# Tuning a minibinder against a Nitrospina BON domain protein

The target was a BON domain-containing protein from Nitrospina.

Target sequence: MLRWMSCALLTIALLLPVSTYARELRQPWQILIDSVTYLRGLPEVAWVRVEGHHVLIGWTEPPRRFRAINLTAAKYASRALPKEEVHIVSLRANQDEWHPGSDEPSLCTTAAIKGEIIKTNC

Starting binder: NPLEGRNLRVSPDGVYMNLKEPFSRADIRVLMNAMKRNFRKFLRRRDLSPEEKEEAAEEKVRQLAPYAGRESQEEFRRELKEVIEEV

Predicted structure:
Amino acid sequence: MLRWMSCALLTIALLLPVSTYARELRQPWQILIDSVTYLRGLPEVAWVRVEGHHVLIGWTEPPRRFRAINLTAAKYASRALPKEEVHIVSLRANQDEWHPGSDEPSLCTTAAIKGEIIKTNC
Amino acid sequence: NPLEGRNLRVSPDGVYMNLKEPFSRADIRVLMNAMKRNFRKFLRRRDLSPEEKEEAAEEKVRQLAPYAGRESQEEFRRELKEVIEEV
Repeated sequence: MLRWMSCALLTIALLLPVSTYARELRQPWQILIDSVTYLRGLPEVAWVRVEGHHVLIGWTEPPRRFRAINLTAAKYASRALPKEEVHIVSLRANQDEWHPGSDEPSLCTTAAIKGEIIKTNC
Repeated sequence: NPLEGRNLRVSPDGVYMNLKEPFSRADIRVLMNAMKRNFRKFLRRRDLSPEEKEEAAEEKVRQLAPYAGRESQEEFRRELKEVIEEV
């Protein structure tokens, strides 16, 4: 008599619809942040910032492979947001006031679209 | 207002998100406000059934979940339902 009642809750949970609006409800900055969240795993990355279609990576001590990491991030981010040209900018961590258009140089920058690098000095 | 989320800032020019620092309550409020504004715009540009509006609200809650705990998610859900009634 007593054992059945937990089954109804599971049945209801399984019937919840998958949103058809998932992509339309995500803003470009959400998509870009999600595409580069894996950078959290790198101890040398202090922060990540998104400004328009620019992803800015602040490095405390850039590892030897930071340029390759920048190129890889450009491929991932530009595939995630395929209608736009994406720029991945590597900066020193203390360049936190840097923005697109600044006269201060970045460490390097890569531009990509649809997973293809179109310009880089990394 | 310098206490409006040191590790998350949302503006017309862009989003700053410090991935290496925990989000404070103020950071989460900033995120929720930005996502709510986007939801309102989404609803105003569409003619959705009540069920579709609820589905969209639940999707927004899922998009918040990686950043915010259960209490914030419930608060956000209530706020999105208010937006549905507003528009």

All structures and binding effects described here were computed, and none were measured.

## Binder helix 1 and the loop after strand 2

The first mutant, L3E+N38H, had stronger predicted binding than the starting binder and became the parent sequence. In helix 1, N38 had packed against target Q27, and the histidine ring reached L25 as well. Loop position 3 made no steady contact as either residue, so H38 was the likelier contributor, although the two were not separated.

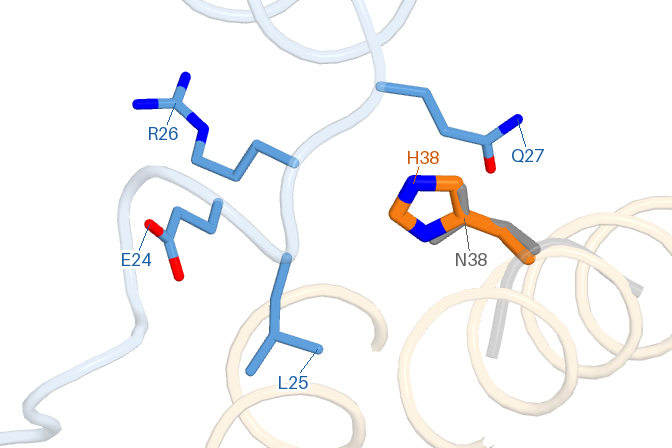
N38H beside target E24, L25, R26 and Q27, with the old side chain in gray, the new one in orange and target residues in blue. Throughout, dashed lines are the polar contacts of just the one model drawn; the text goes by what most predictions agree on, which may be fewer bonds.

L19R+K20Y underperformed the parent sequence by a wide margin in silico. Binder L19 had rested on target R40 and V48, while K20 hydrogen-bonded to the backbone of target R40 and L42. The mutant could not be placed reliably on the target, so its contacts were unknown. An arginine next to the target's own R40 may have been unfavorable.

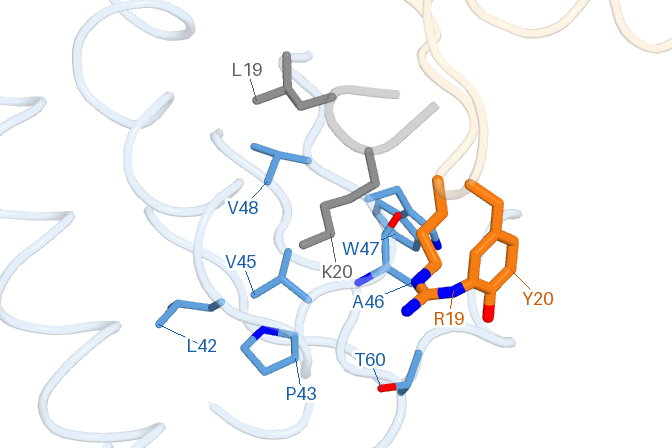
L19R+K20Y laid onto the parent's pose, near target P43, V45, A46 and V48.

With H38R+R46M, predicted binding was much weaker. R38 kept target Q27 but lost L25, as did binder A56. Uncharged M46 gave up the loop's salt bridge to target E24 and found no replacement. Either mutation could have been costly.

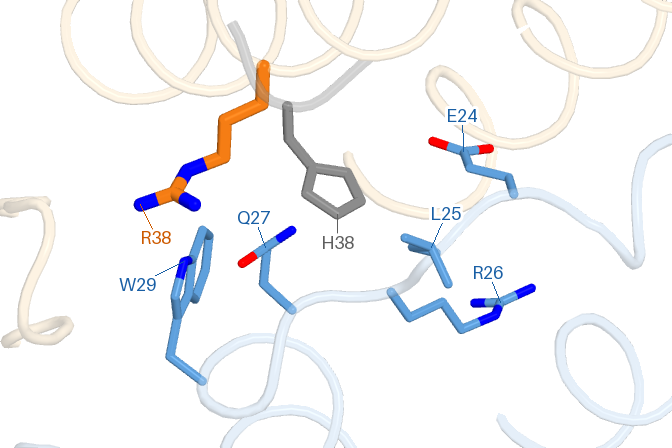
H38R near target E24, L25, Q27 and W29.

## The binder helices facing target L25

E55D+A56W, in helix 2, also underperformed heavily in silico. E55 had only grazed target V18 and T20, and D55 made no lasting contact. Where A56 had touched only target L25, the tryptophan covered Y21 and A22 too. The contacts did not explain the drop, though so large a ring may have been hard to accommodate.

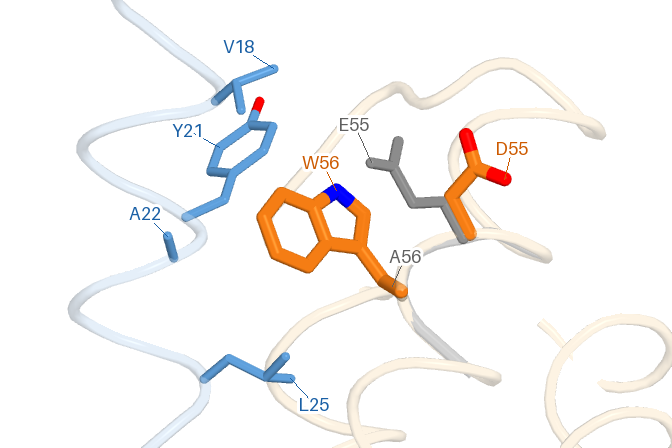
E55D+A56W near target V18, Y21, A22 and L25, with the old binder laid onto the new pose.

H38M alone made predicted binding weaker. Methionine still met target Q27 but no longer L25, suggesting that a compact ring bridged the two better than a flexible chain.

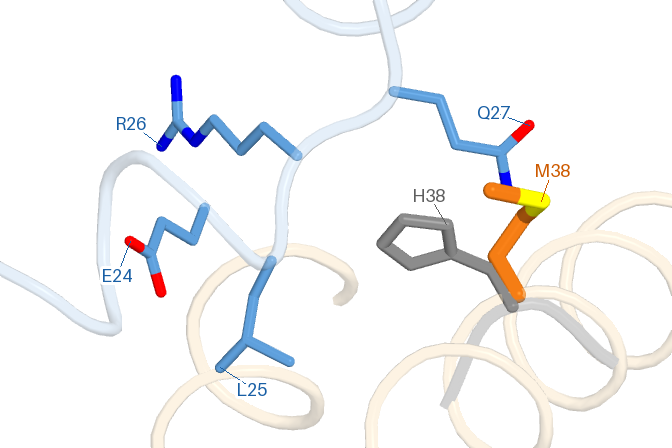
H38M beside target L25, R26 and Q27.

Next came G5D+F39L, which underperformed in silico. Loop position 5 had no steady contact either way, and the smaller L39 only brushed target L25, where F39 had packed. The pose shifted, giving binder Y16, N18 and L19 new contacts but breaking two hydrogen bonds: binder V15 to target V50, and binder Y67 to target D34.

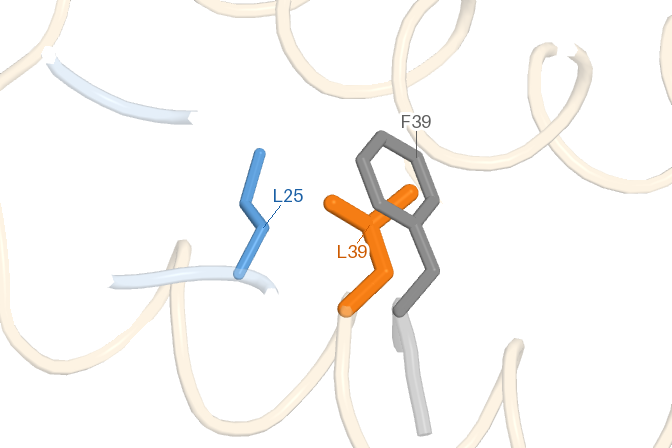
F39L next to target L25.

Predicted binding was weaker for H38R+F39L as well. R38 hydrogen-bonded to the backbone of target E24, and binder E55 gained packing on target V18. However, binder positions 38, 39 and 56 all loosened or lost their hold on target L25, which probably outweighed those gains.

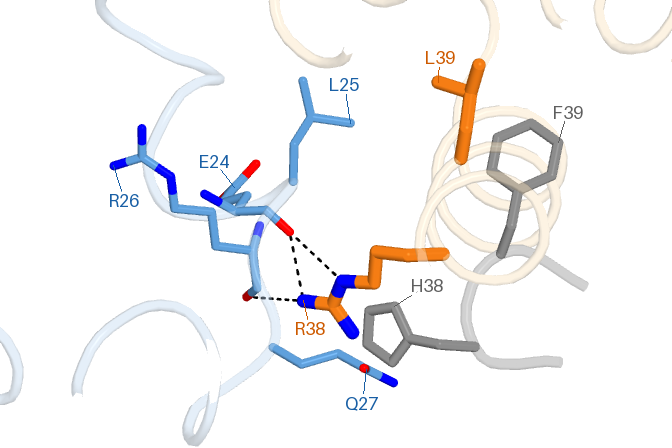
H38R+F39L near target E24, L25 and Q27.

## Binder strand 2 and the patch around target Y21

G14S left predicted binding essentially unchanged, and the parent sequence was retained. In strand 2, glycine had made only glancing contact with target V50 and E51. Serine added a hydrogen bond to the V50 backbone, without evident benefit.

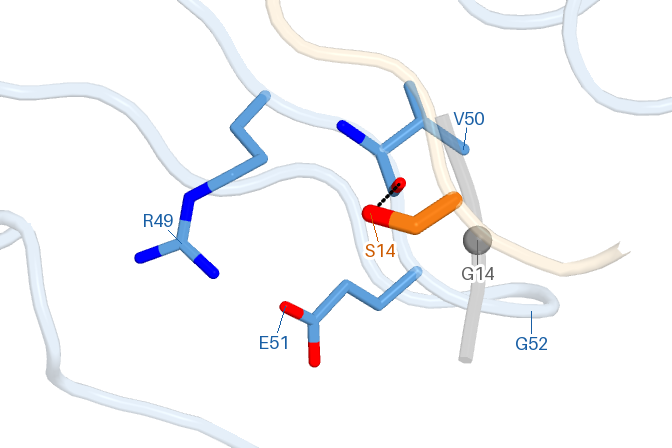
G14S near target R49, V50, E51 and G52.

F42W performed on a par with the parent sequence in silico and was not adopted. Like F42, this helix 1 tryptophan packed on target Y21 and L25, and it added packing and a hydrogen bond with E24. Binder L48 lost target Y21, while A56 traded L25 for Y21, so the changes may have cancelled.

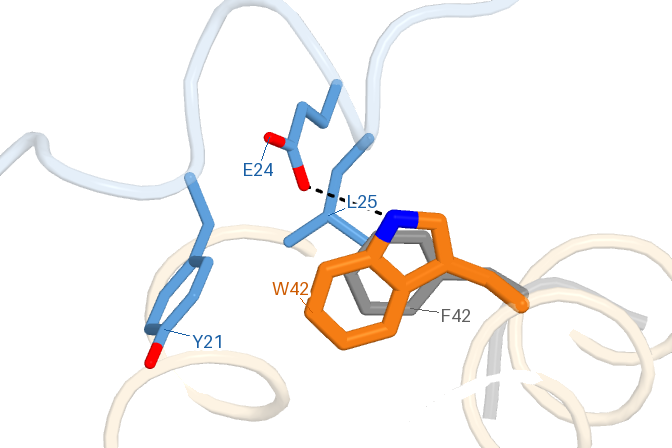
F42W against target Y21, E24 and L25.

H38N+F42Y gave weaker predicted binding. Asparagine again reached only target Q27. Y42 hydrogen-bonded to target E24 and kept L25, but both it and binder L48 lost target Y21. The new polar contact apparently did not make up for the missing packing.

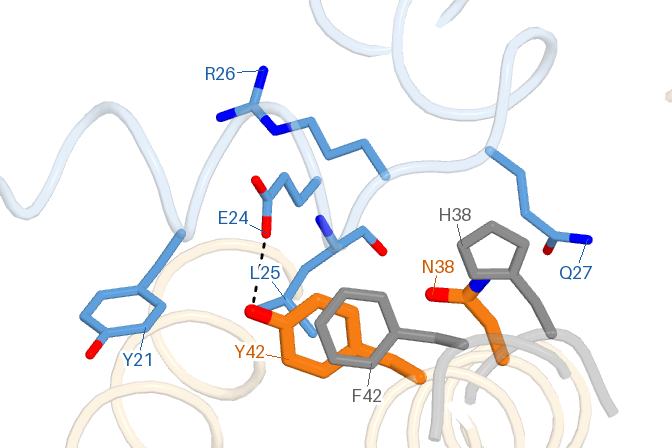
H38N+F42Y near target Y21, E24, L25 and Q27.

N18S+E59M underperformed in silico. Strand position 18 stayed marginal, skimming target W47 and V48 instead of A46 and W47. In helix 2, M59 packed on target A22 and L25 just as E59 had. These contacts offered no clear explanation.

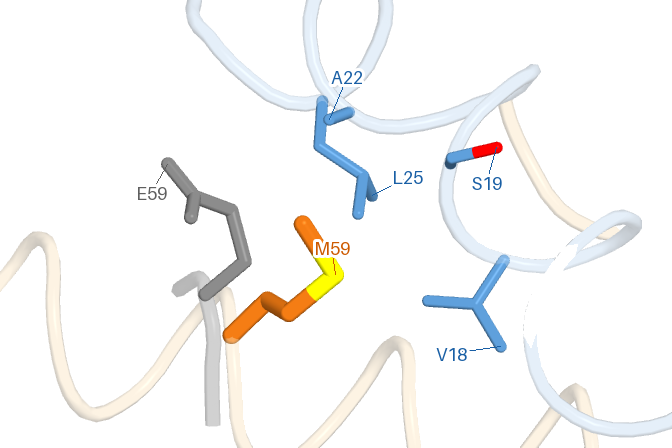
E59M near target V18, S19, A22 and L25.

## Binder loops 19 and 46 and the neighboring helices

For L19F+R46H, predicted binding was much stronger, and this mutant became the parent sequence. F19 kept leucine's contacts with target R40 and V48, added L39 and V45, and formed a backbone hydrogen bond with A46. The ring plausibly filled this largely hydrophobic site more fully.

H46 replaced the salt bridge to target E24 with a hydrogen bond and also packed on Y21, while binder E55 settled against target V18. Both mutations added packing, so neither could be given sole credit.

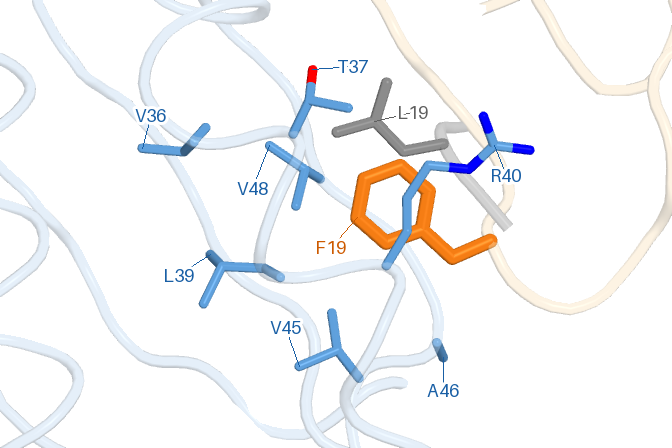
L19F among target L39, R40, V45, A46 and V48.

Against this new parent sequence, H38N+K60M underperformed in silico. N38 hydrogen-bonded to target Q27 and the L25 backbone but no longer packed on L25. In helix 2, M60 kept that packing, yet lacked the amino group to repeat lysine's hydrogen bond to the L25 backbone.

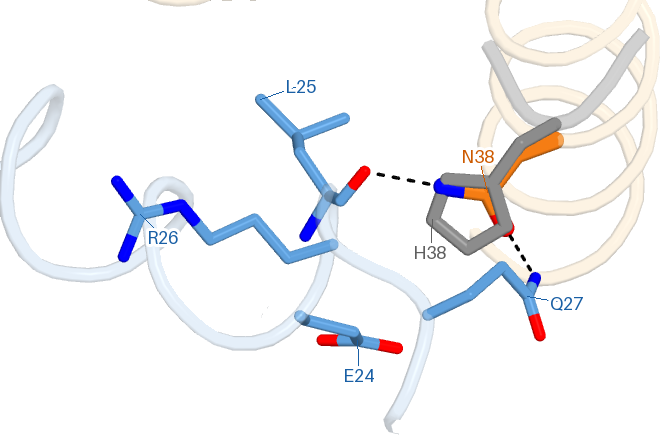
H38N beside target L25, R26 and Q27.

E55A produced stronger predicted binding and was carried forward into the parent sequence. Both residues packed on target V18, so no added contact accounted for the gain. Alanine may have helped by removing a charge beside a hydrophobic residue, or by stabilizing helix 2.

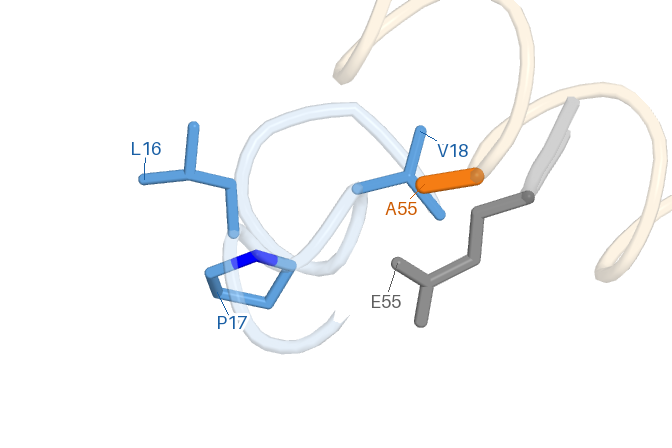
E55A near target L16, P17 and V18.

## Binder strand 2 and its flanking loops

Y16W+N18V underperformed sharply in silico. Y16 had packed on target W47 and R49, whereas W16 kept only R49, and position 18 remained peripheral. Binder D13 also lost its packing and hydrogen bonds with target G52, suggesting a disturbed end to the strand pairing. A new hydrogen bond from binder Q63 to target Q30 did not compensate.

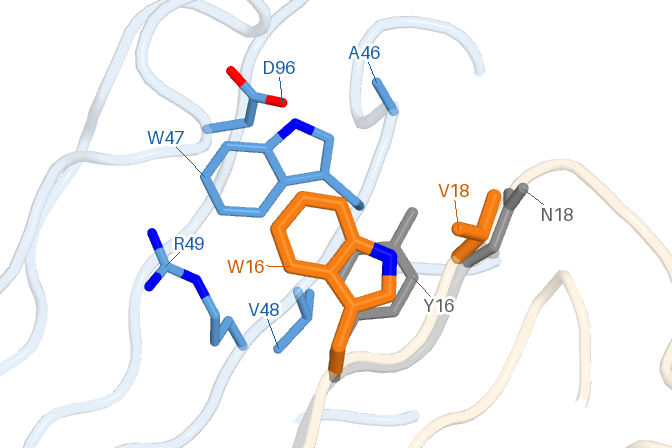
Y16W+N18V near target A46, W47, V48 and R49.

Predicted binding became weaker with K20Q. Glutamine preserved the hydrogen bond to the target P43 backbone and the packing on A46, but the backbone pairing with A46 disappeared. Binder D13 also lost part of its hold on target G52, despite Q63 again bonding to target Q30. Lysine may have helped keep the strand seated.

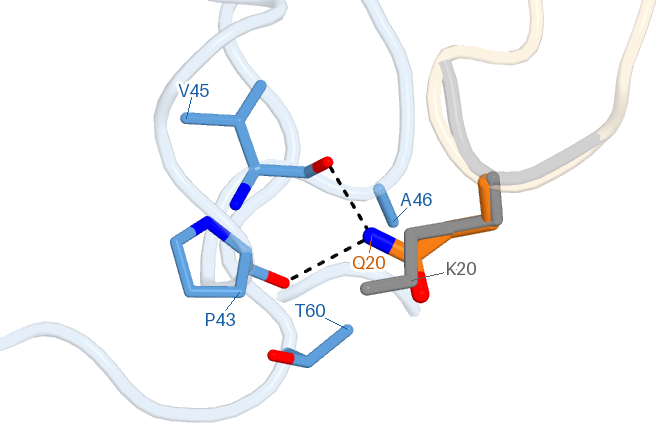
K20Q near target P43, V45 and A46.

D13E+E59V showed far weaker predicted binding. The longer E13 kept the backbone pairing with target G52 but lost aspartate's additional hydrogen bond and packing there. V59 still touched target L25, and binder Q63 gained contacts with target Q30. Poorer reach geometry at position 13 or valine's low helix propensity could have been responsible.

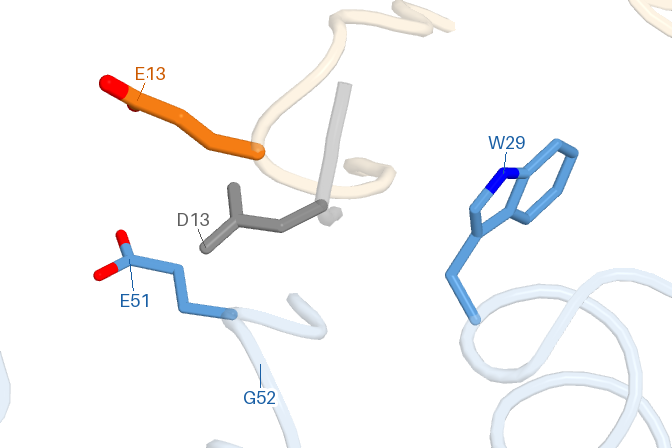
D13E near target W29, E51 and G52.

G14V underperformed by a large margin in silico. Glycine had lightly touched target W29 and V50, whereas valine packed on R49 and E51. Binder Q63 gained its bond to target Q30, but D13 lost all contact with target G52. The branched side chain probably crowded the end of the strand.

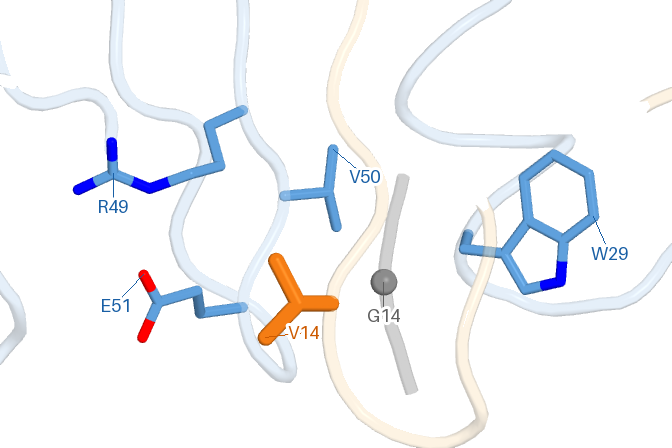
G14V near target W29, R49, V50 and E51.

With G14Y, predicted binding was likewise much weaker. Tyrosine also packed on target R49 and E51, and the Q63 bond reappeared. Binder D13 kept only its backbone pairing with target G52, and V15 stopped packing on target V50. Since serine had been tolerated in an earlier parent sequence, size was the likely problem.

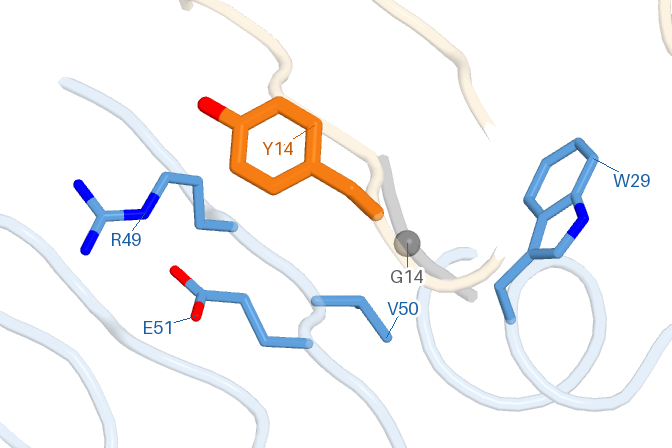
G14Y near target W29, R49, V50 and E51.

## What the predictions favored

The best design carried L3E+L19F+N38H+R46H+E55A. It had far stronger predicted binding than the starting binder, with a confidently modelled interface.

Final binder: NPEEGRNLRVSPDGVYMNFKEPFSRADIRVLMNAMKRHFRKFLRRHDLSPEEKEAAAEEKVRQLAPYAGRESQEEFRRELKEVIEEV

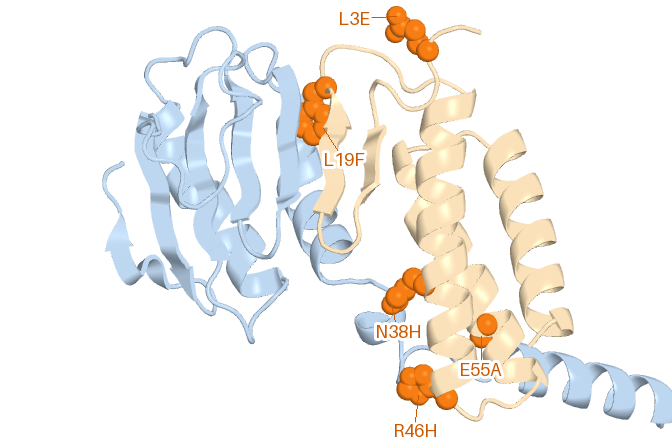
The final complex, with the target in pale blue, the binder in pale orange and side chains that differ from the start as orange spheres.

The predictions favored an intact strand pairing, with binder D13, V15, M17, F19 and K20 bonding along the target backbone at G52, V50, V48 and A46. This stretch did best with aspartate at 13, glycine or serine at 14, tyrosine at 16 and lysine at 20. Phenylalanine at 19 suited the site formed by target L39, R40, V45 and V48. Nearby, binder V10, V15, L31 and A34 supplied nonpolar packing on target W29.

Around target Y21, E24 and L25, the models favored rings: histidine at binder position 38, phenylalanine at 39, phenylalanine or tryptophan at 42, and histidine at 46. In helix 2, the preferred designs had small alanines at 55 and 56 against target V18 and L25, with K60 bonding to the L25 backbone. Several of these preferences rested on paired mutations and were therefore less certain.

The changes to avoid, by these predictions, were bulk at binder position 14, replacement of H38, and anything that loosened the hold on target L25 or G52. Extra contacts elsewhere repeatedly failed to offset those losses.